# Mutating a nanobody against a Rhodomicrobium NUDIX protein

The target was a NUDIX domain-containing protein from Rhodomicrobium, possibly a single domain of it.

Target sequence: MQMINEELIGHLRQKAEHNGIEKLVVGAIIQRDGGVLILRRSPDEAFLAGLHEIPSGGVEPGEDLLAALSREIKEETGLTVATVRGYVNAFDYMSGSGRRTRQLNFIVEVDDGPVTLNPEEHDAFLWADPASEEFADLNMSDETSDCILRSGPAR

Starting nanobody: QVQLQESGGGLVMTGGSLRLSCAVSGRTDDLVTVAWFRQAPGKEREFVSGMRWIIGRTYSADSVKDRFTISRDKTKNTVYLQMNSLKPEDTAVYYCAAANHFLGGISVRPEDYDYWGQGTQVTVSS

The starting design, a 126-residue VHH, could not be placed on the target with confidence. All structures and binding outcomes here were computed from modeled complexes, not measured. Residues are numbered sequentially along each chain, not by an antibody scheme.

## 1. R57K

R57K, in the binder's CDR2, made predicted binding stronger. With Arg57 the nanobody had no reliable placement, whereas Lys57 formed a salt bridge with Asp142 on a target helix. Both side chains are positive, so lysine's shorter reach and smaller tip may have suited this carboxylate better. The mutant became the running best.

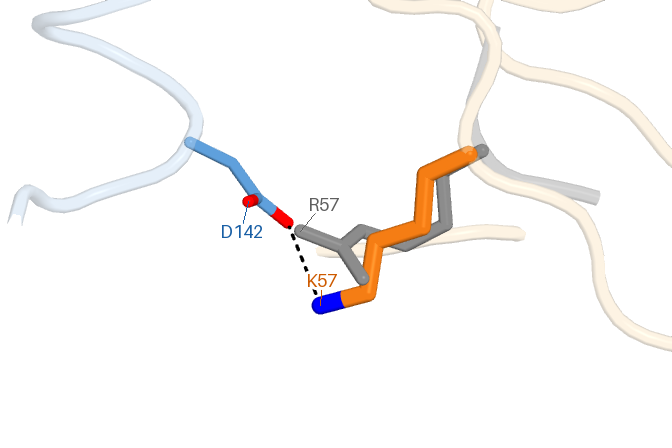
R57K beside the target's Asp142, with the old side chain gray, the new one orange and target residues blue. Dashes in these pictures mark polar contacts in a single prediction; the discussion ignores those that don't recur across predictions.

## 2. I54Y + G104I

With I54Y in CDR2 and G104I in CDR3, predicted binding was far weaker. Ile54 had rested against the target's Asp146, Leu149 and Arg150, while Gly104 only grazed its Glu143. The mutant lost any dependable docking position. Both mutations added bulk, but their effects could not be separated, and both were dropped.

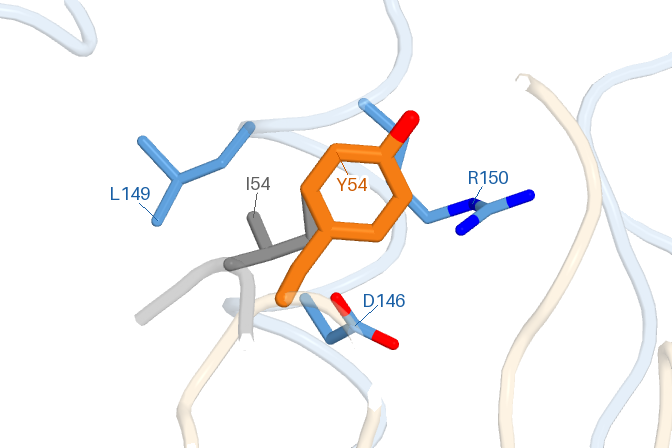
I54Y with the target's Asp146, Leu149 and Arg150.

## 3. F102Y + G104I

The CDR3 pair F102Y + G104I was computed to be strongly unfavorable. The binder's Phe102 had lain against the target's Phe91, Glu143 and Asp146. With a hydroxyl on that ring and a branched side chain at 104, the complex became uncertain. Neither mutation could be blamed individually, and the running best stood.

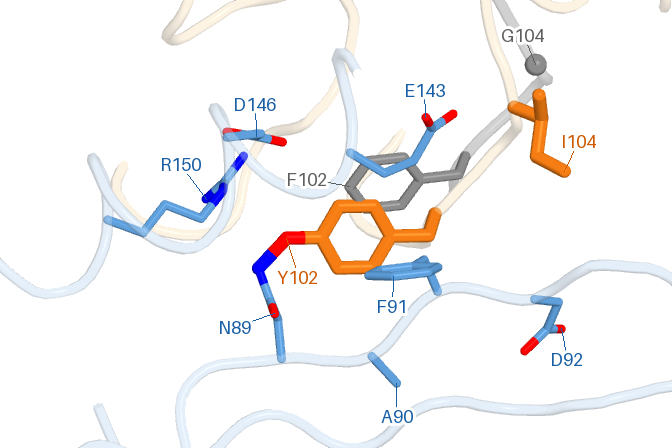
F102Y and G104I near target residues including Phe91, Asp92, Glu143 and Asp146.

## 4. D29E + G104I

Combining D29E in CDR1 with G104I left predicted binding much weaker. Asp29 had made a backbone hydrogen bond to the target's Arg150, a bond that a longer side chain need not disturb. Yet the mutant had no settled placement and was discarded. Suspicion fell on G104I, common to all these pairs, though it had not been isolated.

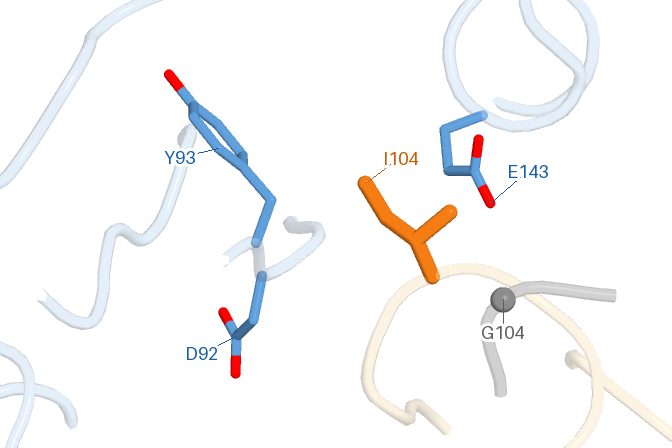
G104I with the target's Asp92, Tyr93 and Glu143.

## 5. I54H + I55R

Predicted binding was far weaker after I54H + I55R. These CDR2 isoleucines had covered a stretch of target helix, Ile54 at Asp146, Leu149 and Arg150, and Ile55 at Asp142, Ser145 and Asp146. The mutant could not be docked reliably and was set aside. Even charged residues offer carbon surface to lean on, and the polar replacements may have fitted it poorly.

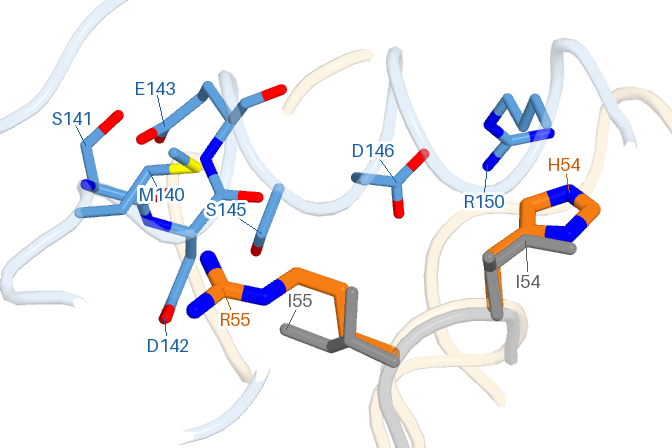
I54H and I55R, laid onto the earlier design's pose, near target residues including Asp142, Ser145, Asp146 and Arg150.

## 6. R52K + I55V

R52K + I55V, both conservative CDR2 mutations, were together computed to be highly unfavorable. Arg52 had formed a salt bridge with the target's Asp146, which Ile55 also touched. Lysine keeps the charge but loses arginine's broad hydrogen-bonding group, and valine is a carbon smaller than isoleucine. Either loss could explain why the placement became uncertain, and neither mutation was kept.

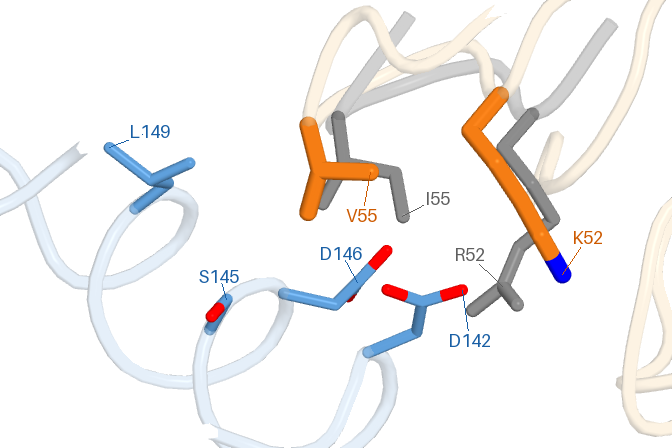
R52K and I55V with the target's Asp142, Ser145, Asp146 and Leu149.

## 7. G104I

On its own, G104I made predicted binding much weaker. Gly104 had only brushed the target's Glu143, yet replacing it left no trustworthy complex. The loop, as it then stood, may have lacked the room or flexibility for isoleucine. Because G104I sufficed to do this, its earlier partners could not be judged from those pairs. Glycine stayed.

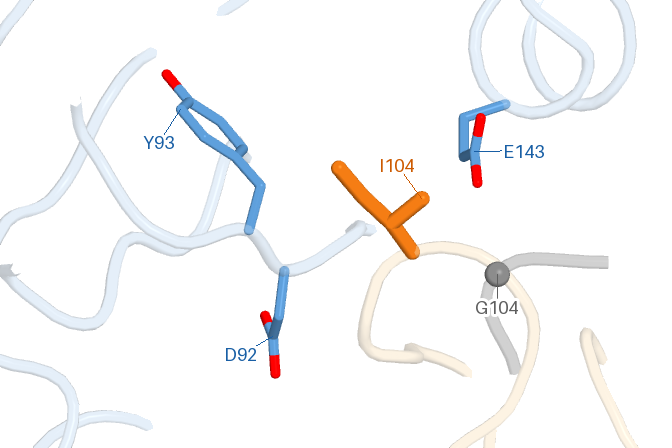
G104I alongside the target's Asp92, Tyr93 and Glu143.

## 8. D29Q

D29Q left predicted binding about the same. Gln29 kept the backbone hydrogen bond that Asp29 had made to the target's Arg150, suggesting that the negative charge contributed little. The running best retained Asp29.

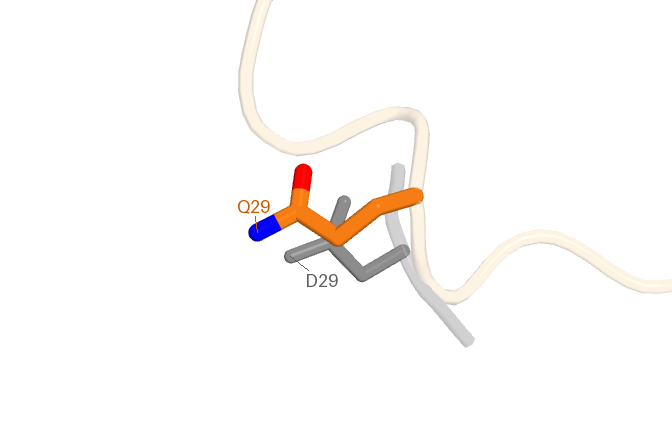
D29Q, with no target residue close enough to be drawn.

## 9. I55R

The single mutation I55R was computed to be very unfavorable. Ile55 had nestled against the target's Asp142, Ser145 and Asp146, and with Arg55 the binder had no clear position. Nearby aspartates might seem to invite arginine, but a compact nonpolar fit apparently mattered more than opposite charge. Ile55 was retained.

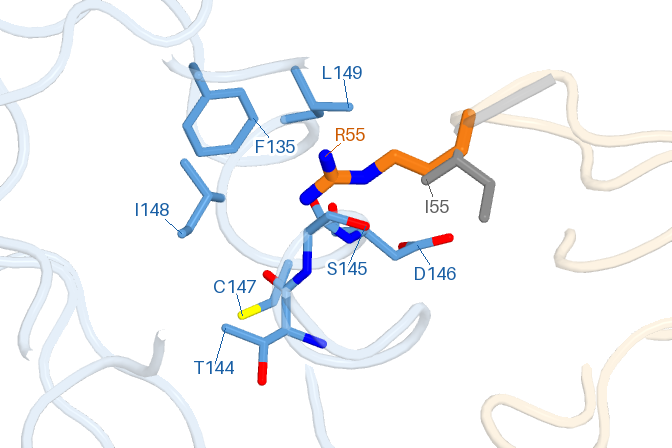
I55R, laid onto the earlier design's pose, near target residues including Ser145, Asp146 and Leu149.

## 10. I54N

With I54N, predicted binding was far weaker. Ile54's contacts with the target's Asp146, Leu149 and Arg150 gave way to an uncertain complex. Asparagine is similar in size but polar, so it probably made a poor partner for the leucine and the arginine's carbon chain. The mutation was dropped.

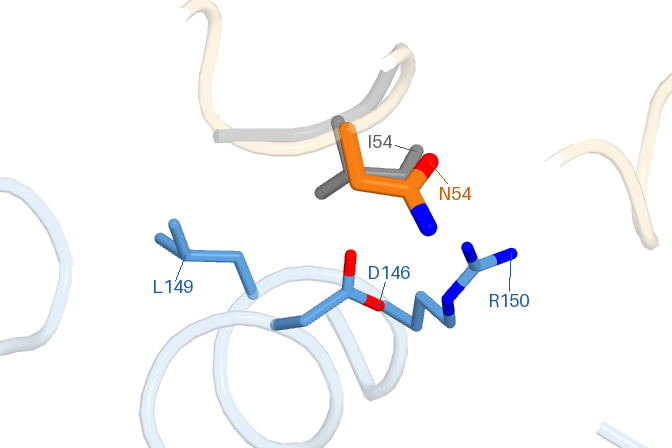
I54N, laid onto the earlier design's pose, with the target's Asp146, Leu149 and Arg150.

## 11. H101N + F102Y

The CDR3 pair H101N + F102Y made predicted binding far stronger. Neither His101 nor Asn101 touched the target consistently, but position 102 changed partners. Phe102 had met the target's Phe91, Glu143 and Asp146. Tyr102 instead lay against the target's Lys15 and its strand residues Ala90, Asp92 and Arg102, hydrogen-bonding to Lys15 and pairing backbone to backbone with Asp92.

Tyrosine's hydroxyl plausibly suited this partly polar site, while Asn101 may have helped shape the loop. The gain belonged to the pair, and both mutations entered the running best.

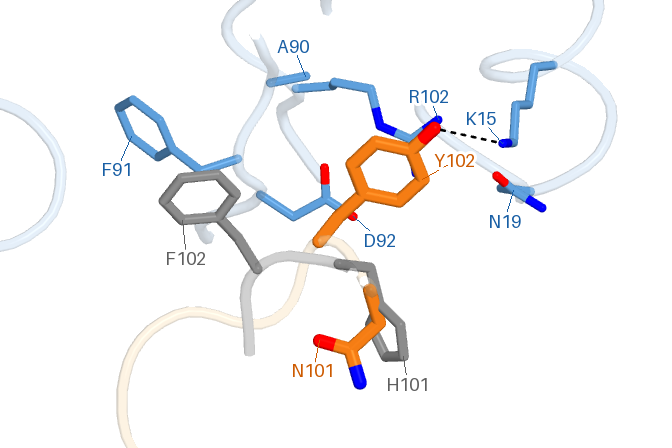
H101N and F102Y, with the old binder laid onto the new pose, near target residues including Lys15, Ala90, Asp92 and Arg102.

## 12. G104I

Made on the new running best, G104I was computed to be strongly favorable. Where Gly104 had scarcely reached the target's Glu143, Ile104 pressed against both Glu143 and Phe91, and the binder's Tyr102 also gained contact with Phe91. Isoleucine probably filled nonpolar space between the target's strand and helix, and it was carried forward.

This design differed from mutant 3 only by H101N, so Asn101 mattered greatly in this combination. Contacts did not explain why, although an effect on loop shape was plausible.

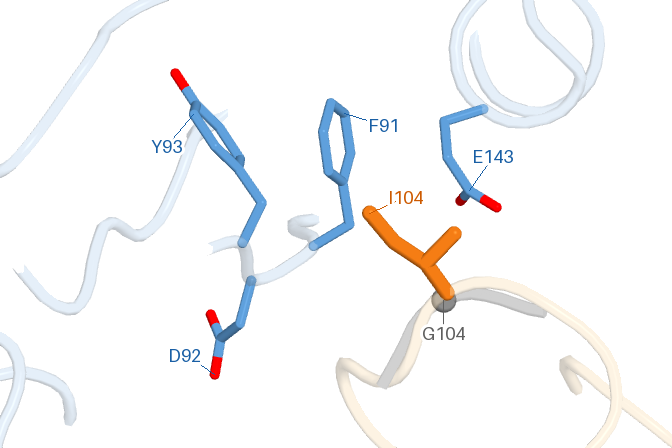
G104I with the target's Phe91, Asp92, Tyr93 and Glu143.

## 13. R52M

Predicted binding became much weaker with R52M. Arg52 now formed salt bridges with both Glu143 and Asp146 of the target, and the Met52 mutant could not be positioned reliably. Methionine is long but uncharged, so it presumably left these carboxylates without their partner. Arg52 stayed.

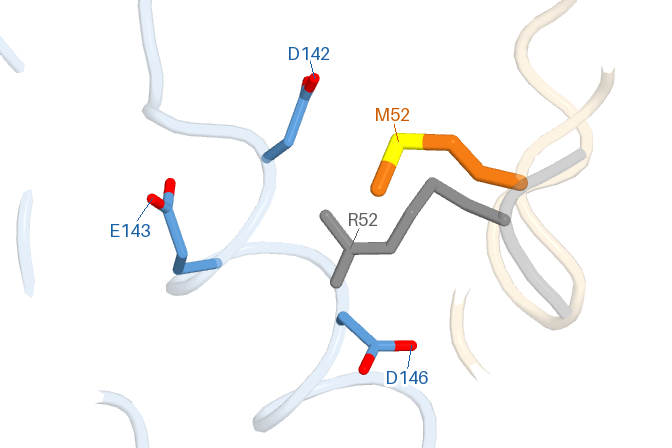
R52M with the target's Asp142, Glu143 and Asp146.

## 14. D29E

D29E was computed to be roughly neutral. Glu29 preserved the backbone hydrogen bond to the target's Arg150, as glutamine had, again suggesting that the side chain mattered little. The running best was unchanged.

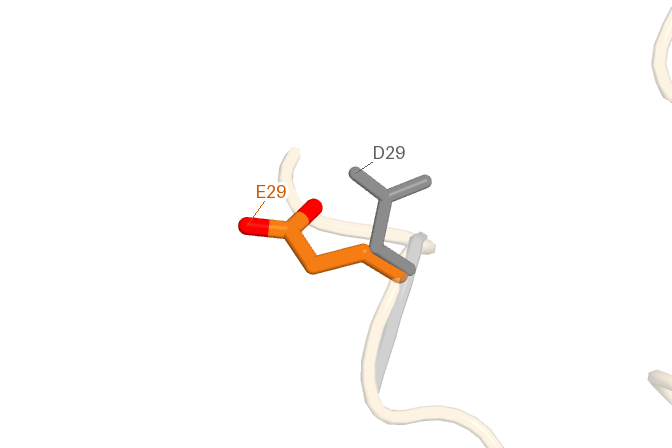
D29E, with no target residue near enough to be shown.

## 15. I54W

I54W gave weaker predicted binding. Trp54 still touched the target's Asp146 and Arg150 but lost Ile54's contact with Leu149. The large, flat ring probably followed the helix surface less well than a compact branched chain, and it was not kept.

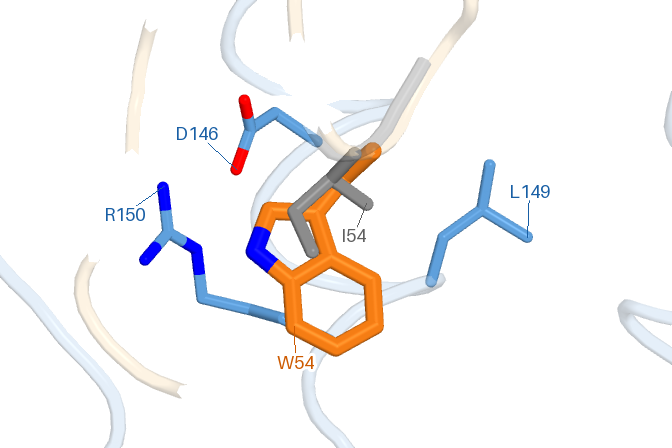
I54W with the target's Asp146, Leu149 and Arg150.

## The final design and what the target wants

The best design was mutant 12, carrying R57K + H101N + F102Y + G104I. Its modeled interface was confident, and its predicted binding was far stronger than the starting design's.

Final sequence: QVQLQESGGGLVMTGGSLRLSCAVSGRTDDLVTVAWFRQAPGKEREFVSGMRWIIGKTYSADSVKDRFTISRDKTKNTVYLQMNSLKPEDTAVYYCAAANNYLIGISVRPEDYDYWGQGTQVTVSS

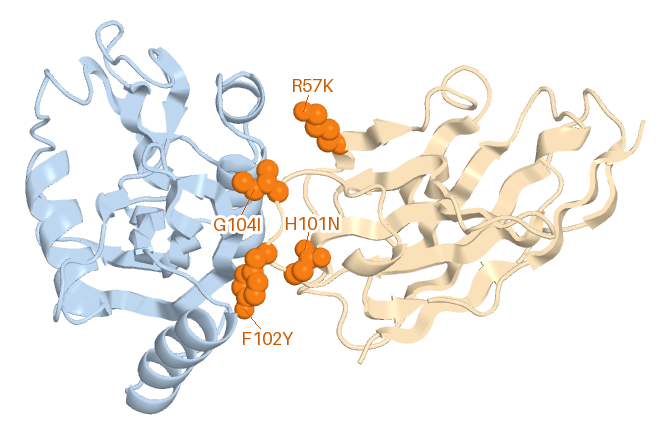
The final complex, with the target pale blue, the binder pale orange and the side chains that differ from the start as orange spheres.

Along the target's acidic helix, the predictions favored precisely placed positive charges in CDR2: Arg52 for Glu143 and Asp146, and Lys57 for Asp142. Between them, they favored compact nonpolar side chains, with Ile54 reaching Leu149 and Ile55 lying against Asp142, Ser145 and Asp146. In CDR1, Asp29 and Leu31 made backbone hydrogen bonds to the target's Arg150, and position 29 tolerated glutamine or glutamate.

At the target's strand, the predictions favored Asn101, Tyr102 and Ile104 as a set. The tyrosine hydrogen-bonded to the target's Lys15 and Asp92, and the isoleucine covered its Phe91 and Glu143. The predictions argued against removing the charge at 52, placing a polar or oversized residue at 54, putting arginine at 55, or introducing Ile104 while His101 remained.